The starting design is an antibody Fv directed at a bacterial transcriptional regulator of the MarR family. Residues are numbered sequentially along each chain, not by an antibody scheme.

Target: MKSSEFKFPIDATIFLIGGKWKCSILCYLFEQPHRTGELRRAMADISQKVLTEQLRELESDGIIERTVYPEVPPRVEYKITDFGLSLEKIITAMCDWGHDNIETVTEARQRRLATTAHLFSE

Starting design: VH: EVQLVESGGGLVQPGRSLRLSCAASGFAFGLINMHWARQVPGKGLEWVSGINWYPRKIEYADSVKGRFAMSRDNAKNSLYLEMNSLRTEDTALYYCAKAFRDPENVDKFIMDVWGQGTTVTVSS VL: DIQMTQSPSSLSASVGDRVTITCRASQSISSYLSWYQQKPGKAPKLLINSASRLQSGVPPWFSGSGSGTDFTLTISSLQPEDFATYYCQQYSSLPYTFGQGTKVEIK

Backbone model:
């Protein structure tokens, strides 16, 4: 029987927290629980729709939990789970690396933008 | 339980240096904003410096800028304040504190848990 | 820098008294104000943030009010454990600044 297993263990990690937004969301939620609007204001580049989709995926994957407090109107918060908290050290290491190498990565991004612009000018 | 334990205080002469440490536990230290504050015994409180994880920033009160250097070691869950060119007016009880984001405005930080402090006395 | 002025600097009160402490900012800080309680030999304890939001575990006889430049901490019925020094602190902008403190003593 052919397996759908992850060939490399890092592929499993990337499946859970890969993409543009999930690690940033988790950085805020490691600190404290947040409502969707708080996260949206903290992450100005993300649309409401995309943020909601990311939060739903993180919830479905067991990384965060959604809690509804019985107030009027109801207060909805997201909070890191124990499983999600197990990612804290690796996300911190990724943030530290990004900080230490931000100039190099910025230059790499600019080179990609220049290449893309060149291809469309032909 | 969140705990903050300061150490490294002592008696020093003006112009000398001291290094304060703050050992942190009970929270995700590497992702939390941390601050130093000080208090002359029986007198008011003064903010000294703060270090942000995101965005990466270190800020100082004007009275200590250029003389004090704040740093952190996330692997050791430790916060540091290197105090150089000490003056008699730097005599105080020094606290470290953690901060959380204001739920109504996540760009504003509230110092919620403070350590018990370490005493620095600068006199000749 | 935003100056915070507390009034009074000290007061004497009896258990059961209503105590009011005021704090004035030199410019608008919206509602970005904290109140701290400090007992002798202890670290400051956060009581209130956002001018009026009580921290978990703070007794219900504490309340805070105000916005802009004028703020009030009220202890509606002073208890024996409430004799302490109280500080306001603005967190609207760096540098964070504190009031000079209000010492509440036994009459």
């Amino acid at each position: 029987m052919k397996s759908s297993e992850f060939k490399f263990p890092i592929d499993a990690t990337i499946f859970l927290i890969g993409g543009k937004w999930k690690c940033s969301i988790l950085c805020y939620l490691f600190e404290q629980p947040h409502r969707t609007g708080e996260l949206r204001r903290a992450m100005a580049d993300i649309s409401q729709k995309v943020l909601t989709e990311q939060l739903r995926e993180l919830e479905s994957d067991g990384i965060i939990e959604r809690t509804v407090y019985p107030e009027v109107p109801p207060r909805v918060e997201y909070k890191i789970t124990d499983f999600g908290l197990s990612l804290e050290k690796i996300i911190t290491a990724m943030c530290d690396w990004g900080h230490d190498n931000i100039e190099t990565v910025t230059e790499a991004r600019q080179r990609r933008l220049a290449t893309t612009a060149h291809l469309f000018s032909e | 339980e969140v705990q903050l334990v300061e150490s490294g205080g002592g008696l020093v002469q003006p112009g000398r240096s001291l290094r304060l440490s703050c050992a942190a536990s009970g929270f995700a230290f590497g992702l939390i904003n941390m601050h130093w504050a000080r208090q002359v015994p029986g007198k008011g409180l003064e903010w000294v410096s703060g270090i942000n994880w995101y965005p990466r920033k270190i800020e100082y009160a004007d009275s200590v800028k250029g003389r004090f250097a704040m740093s952190r070691d996330n692997a050791k869950n430790s916060l540091y304040l290197e105090m150089n060119s000490l003056r008699t007016e730097d005599t105080a009880l020094y606290y470290c504190a953690k901060a959380f984001r204001d739920p109504e405005n996540v760009d504003k930080f509230i110092m919620d848990v403070w350590g018990q402090g370490t005493t620095v006395t600068v006199s000749s | 820098d935003i100056q915070m002025t507390q009034s009074p600097s000290s007061l004497s009160a009896s258990v059961g008294d209503r105590v009011t402490i005021t704090c004035r900012a030199s410019q608008s800080i919206s509602s970005y104000l904290s109140w701290y309680q400090q007992k002798p030999g202890k670290a400051p304890k956060l009581l209130i943030n956002s001018a009026s939001r009580l921290q978990s575990g703070v007794p219900p006889w504490f309340s805070g009010s105000g916005s802009g430049t004028d703020f009030t901490l009220t202890i509606s019925s002073l208890q024996p454990e409430d004799f302490a020094t109280y500080y306001c602190q603005q967190y609207s902008s760096l540098p964070y600044t504190f009031g000079q403190g209000t010492k509440v003593e036994i009459k």

The heavy chain sits on a largely helical, acidic surface. In CDR-H1, Leu31 rests on target Phe30 and Ile32 on target Glu31. In CDR-H2, Trp53 meets target Cys27 and Tyr54 meets target Tyr28, while Arg56 pairs with target Asp96 and lies against His99. In CDR-H3, Arg101 engages target Tyr28, Glu31 and Gln32, and Val106 covers target Glu38 and Ala42. All structures and binding effects here come from computational prediction, not measurement.

## Trial 1: Positions 100 and 103

If heavy-chain Phe100 were changed to Val and Pro103 to Leu, binding would probably improve. Phe100 only grazes target Gln32, whereas Val sits against Glu31 and Gln32. Pro103 skims target Glu38 and Arg41, whereas Leu packs against Gln32 and Glu38. These aliphatic side chains seem to fit the carbon stems of the polar residues better. The pose also shifts, giving heavy-chain Arg56 a salt bridge to target Asp100. Both substitutions enter the current lead.

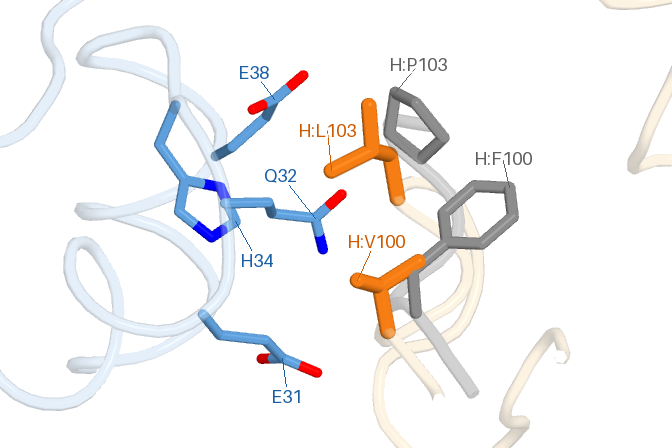
Heavy-chain Phe100 to Val and Pro103 to Leu near target Glu31, Gln32, His34 and Glu38, with old side chains gray, new ones orange and target residues blue. In every panel, a dashed line is a polar contact in that particular model; the text goes by what most predictions agree on, which may be fewer bonds.

## Trial 2: Positions 56 and 101

Heavy-chain Arg56 to Asn with Arg101 to Met is predicted to be highly detrimental to binding. Arg56 forms salt bridges with target Asp96 and Asp100, and Arg101 with target Glu31. Neither replacement is charged, and the variant has no reliable pose. Lost charge pairing is a likely cause, though either site could be responsible.

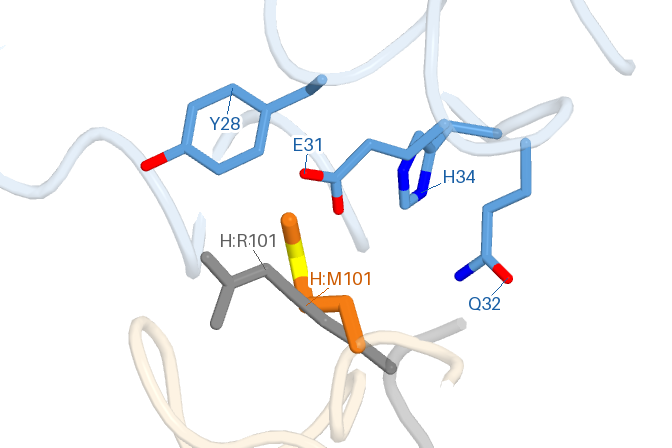
Heavy-chain Arg101 to Met beside target Tyr28, Glu31, Gln32 and His34.

## Trial 3: Position 109

There is reason to expect that heavy-chain Phe109 to Leu makes binding weaker. Phe109 only brushes target Glu31, yet with Leu the placement becomes uncertain. So small a contact explains little; the ring may instead support the shape of CDR-H3.

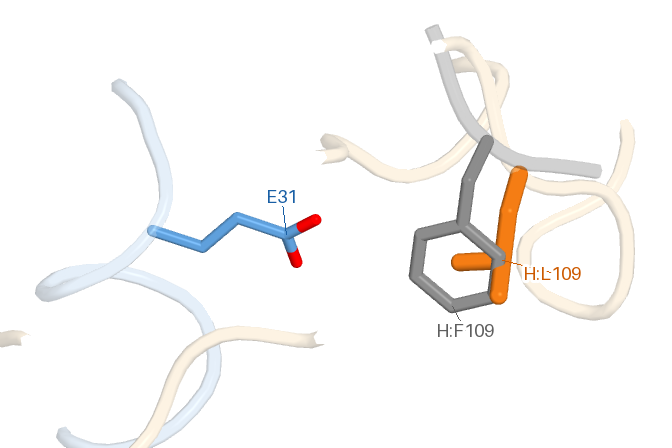
Heavy-chain Phe109 to Leu near target Glu31.

## Trial 4: Positions 106 and 92

Binding-wise, the variant with heavy-chain Val106 to Asn and light-chain Ser92 to Asn is predicted to be improved. Val106 has no stable contact since the pose shifted, and Asn just reaches target Ala42. Light-chain position 92 makes no lasting contact either way. Heavy-chain Leu31 gains packing on target Thr92, but these small changes do not clearly explain the result. Both substitutions are carried forward.

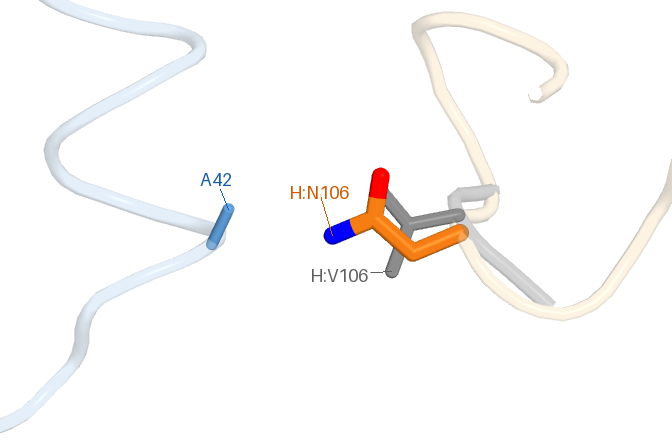
Heavy-chain Val106 to Asn beside target Ala42.

## Trial 5: Positions 30 and 56

With heavy-chain Gly30 to Phe and Arg56 to Ala, the modelled interaction is greatly weakened. Gly30 lies close enough for a backbone hydrogen bond with target Glu88, so a ring might crowd it. Ala also removes the charge facing target Asp96 and Asp100. No dependable pose remains, and the two effects cannot be separated.

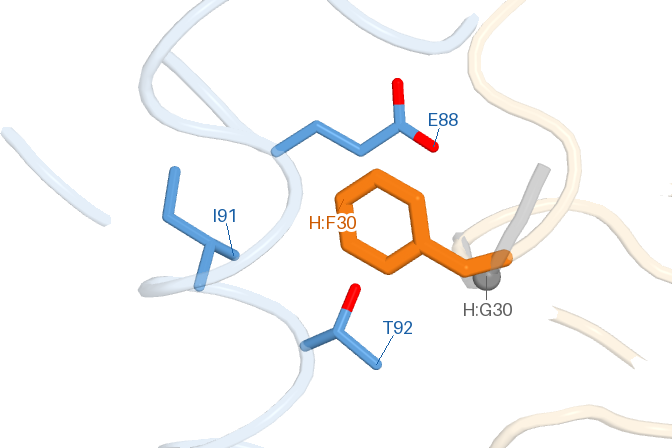
Heavy-chain Gly30 to Phe near target Glu88, Ile91 and Thr92.

## Trial 6: Positions 27 and 28

With heavy-chain Phe27 to Tyr and Ala28 to Gly, predicted binding weakens. Tyr sits more firmly on target Leu85 than Phe does, but Gly only skims target Phe30 and Glu88, where Ala's methyl packs. Heavy-chain Leu103 also leaves target Gln32. The lost packing may outweigh the gain.

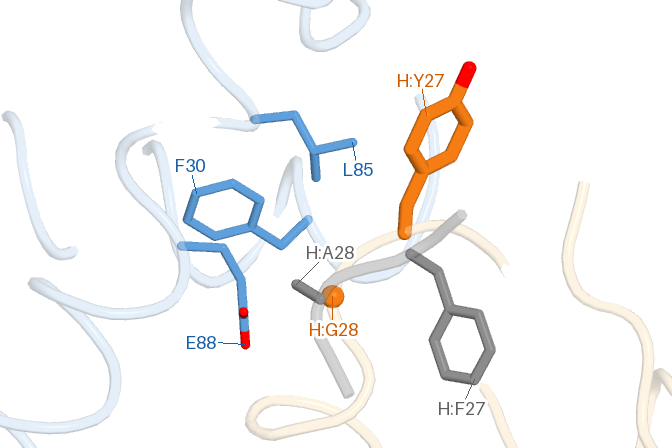
Heavy-chain Phe27 to Tyr and Ala28 to Gly beside target Phe30, Leu85 and Glu88.

## Trial 7: Positions 26 and 103

If heavy-chain Gly26 became Ser and Leu103 became Asp, binding would probably be badly compromised. Gly26 has only a glancing contact with target Leu85, while Leu103 lies against target Gln32 and Glu38. The variant cannot be placed reliably. Asp would trade nonpolar packing for likely repulsion from Glu38, although Ser may contribute too.

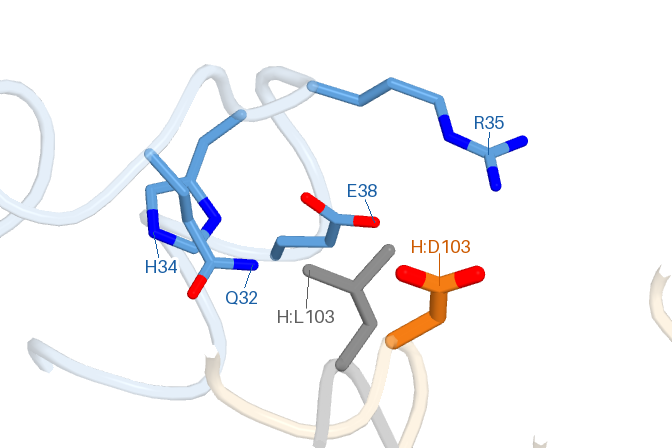
Heavy-chain Leu103 to Asp among target Gln32, His34, Arg35 and Glu38.

## Trial 8: Positions 28 and 56

As far as predicted binding goes, heavy-chain Ala28 to Gln with Arg56 to Tyr is very detrimental. Gln may be too long for Ala's spot against target Phe30 and Glu88, and Tyr cannot form Arg's salt bridges. No convincing pose emerges to show which matters more.

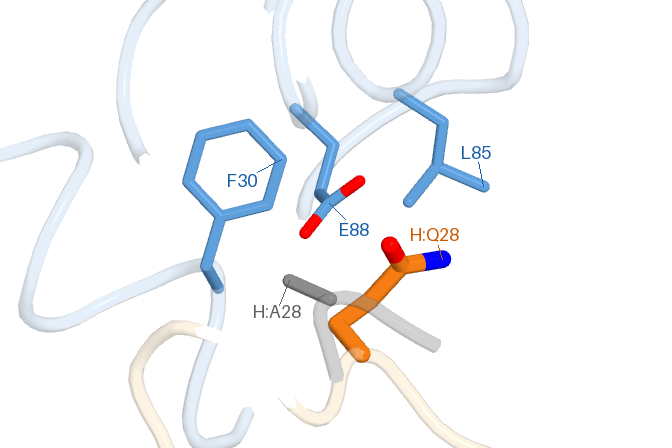
Heavy-chain Ala28 to Gln near target Phe30, Leu85 and Glu88.

## Trial 9: Position 30

Heavy-chain Gly30 to Ile is expected to make binding much weaker. Gly's backbone hydrogen bond to target Glu88 gives way to an unsettled pose. Since this is the only substitution, Ile itself appears unsuitable, perhaps too bulky and nonpolar for so close an approach.

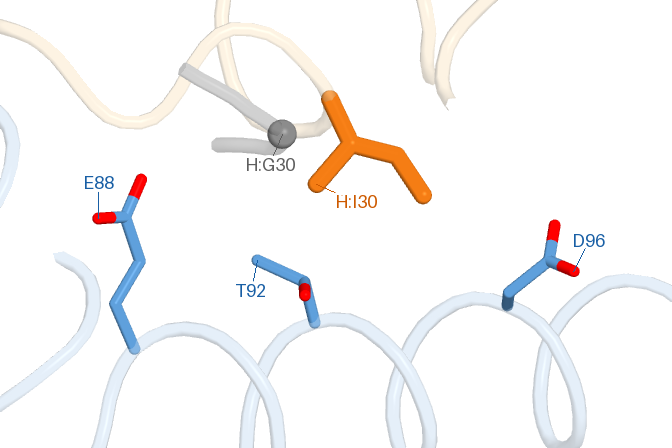
Heavy-chain Gly30 to Ile near target Glu88, Thr92 and Asp96.

## Trial 10: Position 27

The heavy-chain Phe27 to Gln variant is predicted to be severely impaired in binding. Phe only grazes target Leu85, and Gln grazes Phe30 and Glu31 instead. The larger losses are elsewhere in the heavy chain: Ala28 leaves target Phe30, Arg56 loses target Asp100, and framework Asn74 loses its backbone hydrogen bond to target Lys89. Phe27 probably helps hold CDR-H1 in position.

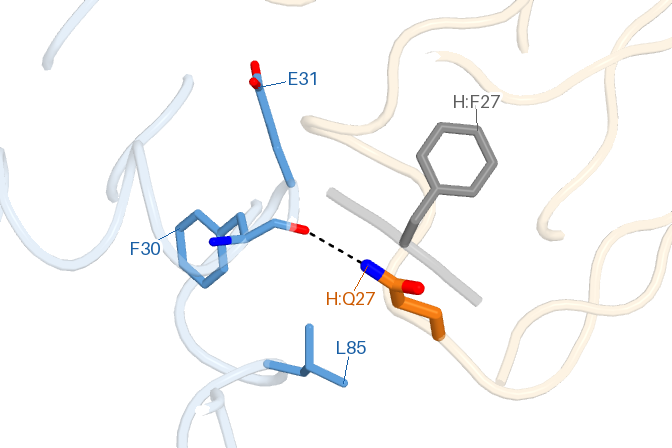
Heavy-chain Phe27 to Gln near target Phe30, Glu31 and Leu85.

## Trial 11: Position 57

In the heavy-chain Lys57 to Glu variant, the computed interaction is strengthened. Neither residue holds a contact with the target, so the effect looks indirect, possibly through the conformation of CDR-H2. Heavy-chain Trp53 gains packing on target His99, and Leu103 adds packing on target His34 and a backbone hydrogen bond to Arg41. Glu57 joins the current lead.

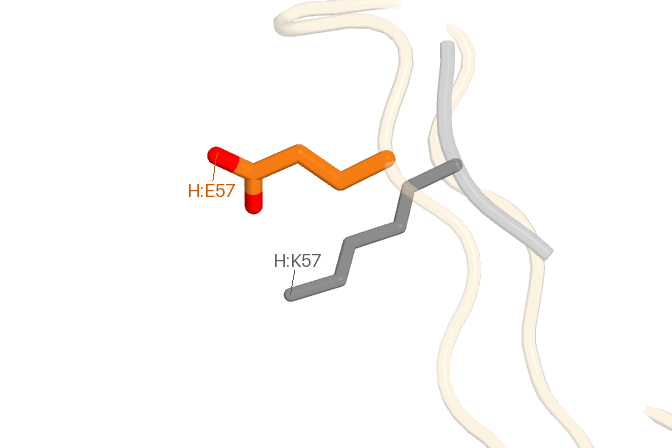
Heavy-chain Lys57 to Glu, with no target residue close enough to draw.

## Trial 12: Positions 56 and 103

With heavy-chain Arg56 to Lys and Leu103 to Val, predicted binding weakens. Lys keeps the charge and still lies on target His99, but loses the hydrogen bond to it and the salt bridges to Asp96 and Asp100. The shorter Val retains only target Glu38, giving up Gln32, His34 and Arg41. Side-chain reach and shape seem to matter at both sites, though neither is tested alone.

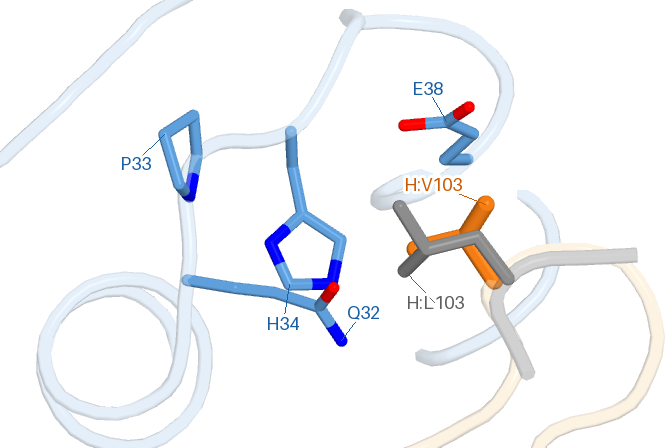
Heavy-chain Leu103 to Val near target Gln32, Pro33, His34 and Glu38.

## Trial 13: Positions 31 and 56

Were heavy-chain Leu31 changed to Asp and Arg56 to Ser, binding would probably suffer greatly. Leu31 occupies a hydrophobic patch of target Cys27, Phe30 and Cys95, a poor home for a carboxylate, and Ser cannot replace Arg's salt bridges. Either could explain why no trustworthy pose is found.

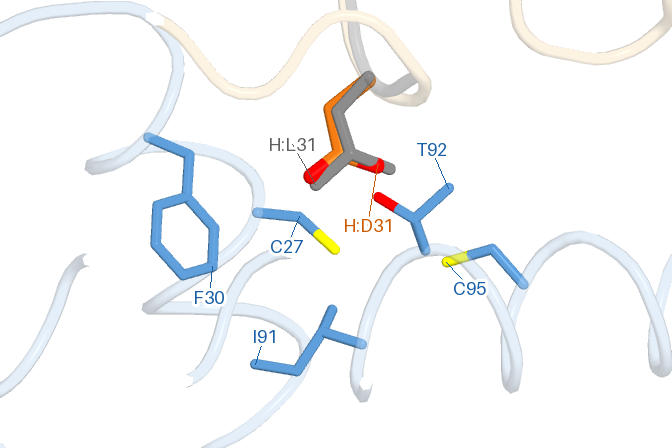
Heavy-chain Leu31 to Asp, laid onto the earlier design's pose, near target Cys27, Phe30, Ile91, Thr92 and Cys95.

## Trial 14: Positions 57 and 100

For binding, reverting heavy-chain Glu57 to Lys and Val100 to Phe is predicted to be strongly detrimental. Lys57 again has no steady contact, and Phe keeps target Gln32 but loses Glu31. The contacts gained with Glu57, from heavy-chain Trp53 to target His99 and Leu103 to target Arg41, also disappear. Both reversions may contribute.

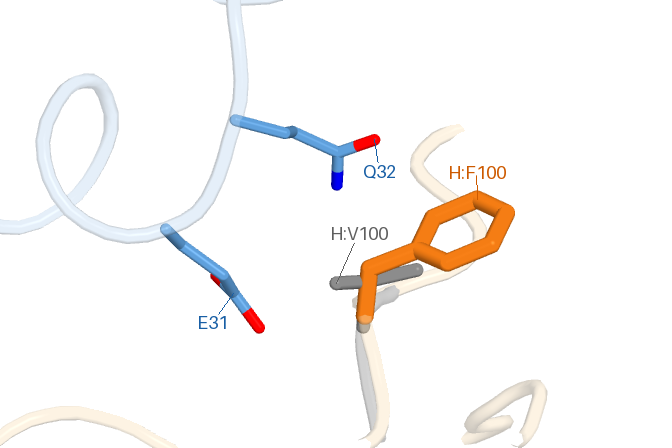
Heavy-chain Val100 to Phe beside target Glu31 and Gln32.

## Trial 15: Position 54

There is reason to expect that heavy-chain Tyr54 to Arg makes binding neither stronger nor weaker. Tyr lies against target His99, whereas Arg just touches target Tyr28, and heavy-chain Trp53 also slips off His99. That packing seems dispensable here, and the added charge finds no salt bridge. The current lead keeps Tyr.

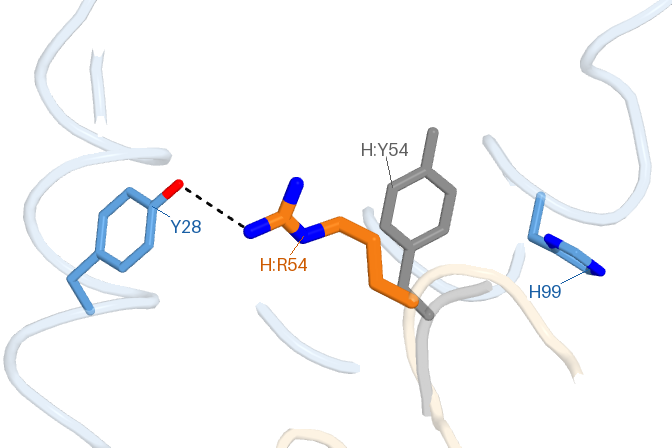
Heavy-chain Tyr54 to Arg near target Tyr28 and His99.

## Trial 16: Positions 100 and 103

Binding-wise, the variant returning heavy-chain Val100 to Phe and Leu103 to Pro is predicted to be heavily impaired. Phe loses target Glu31, and Pro merely brushes target Glu38, without Leu's contacts to Gln32, His34 and Arg41. Pro also lacks a backbone NH and restricts the loop. The Val and Leu pair evidently still matters with Glu57 present.

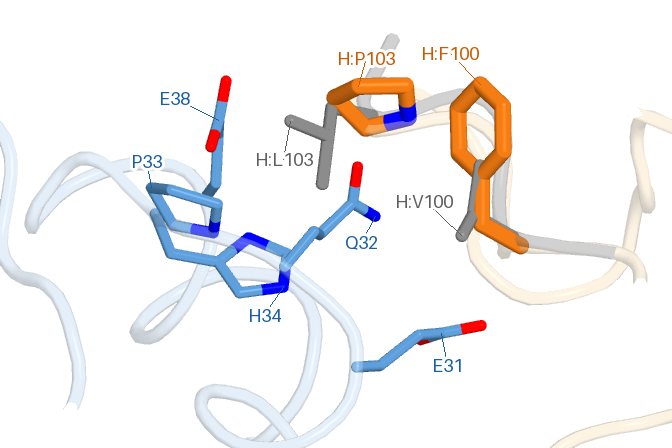
Heavy-chain Val100 to Phe and Leu103 to Pro near target Glu31, Gln32, Pro33, His34 and Glu38.

## Trial 17: Position 30

In the heavy-chain Gly30 to Thr variant, the modelled interaction is roughly preserved. In the current lead, Gly only skims target Glu88 and Thr92, and the new Thr packs against Thr92. Light-chain Arg53 gains a salt bridge to target Glu38, while heavy-chain Trp53 loses target His99. A small polar residue seems to fit where Ile did not, although Ile was tried on an earlier lead. Gly stays.

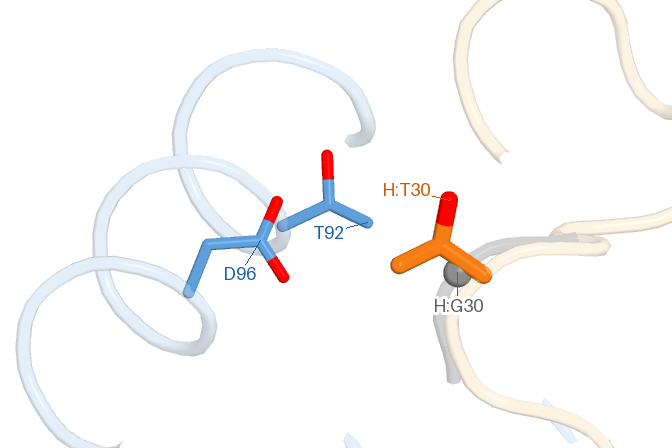
Heavy-chain Gly30 to Thr near target Thr92 and Asp96.

## What this target wants

The best design comes from trial 11 and carries heavy-chain Lys57 to Glu, Phe100 to Val, Pro103 to Leu and Val106 to Asn, plus light-chain Ser92 to Asn. It is predicted to bind far better than the start, with moderate confidence in the interface.

Final design: VH: EVQLVESGGGLVQPGRSLRLSCAASGFAFGLINMHWARQVPGKGLEWVSGINWYPREIEYADSVKGRFAMSRDNAKNSLYLEMNSLRTEDTALYYCAKAVRDLENNDKFIMDVWGQGTTVTVSS VL: DIQMTQSPSSLSASVGDRVTITCRASQSISSYLSWYQQKPGKAPKLLINSASRLQSGVPPWFSGSGSGTDFTLTISSLQPEDFATYYCQQYNSLPYTFGQGTKVEIK

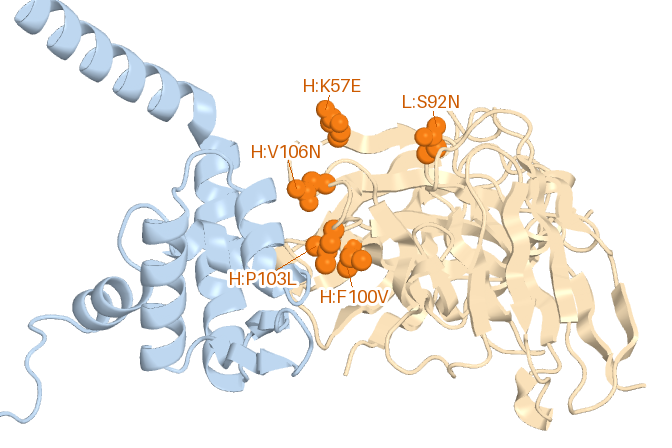
The whole final complex, with the target pale blue, the binder pale orange and side chains that differ from the start as orange spheres.

The predictions favor heavy-chain arginines facing the target's acids: Arg56 at Asp96 and Asp100, and Arg101 at Glu31. Every variant replacing either fares worse, even with Lys at 56, though each also carries another substitution. They also favor aliphatic packing, with heavy-chain Val100 and Leu103 around target Gln32, Leu31 on target Cys27, Phe30 and Cys95, and a small Ala28 against target Phe30 and Glu88.

In supporting heavy-chain positions, they prefer Phe at 27 and 109, Glu at 57, and Gly or Thr at 30, while 54 accepts Tyr or Arg. They argue against large hydrophobic residues at 30, acids at 31 or 103, and the combination of Phe100 with Pro103. Above all, avoid assuming that a residue with little target contact is free to change.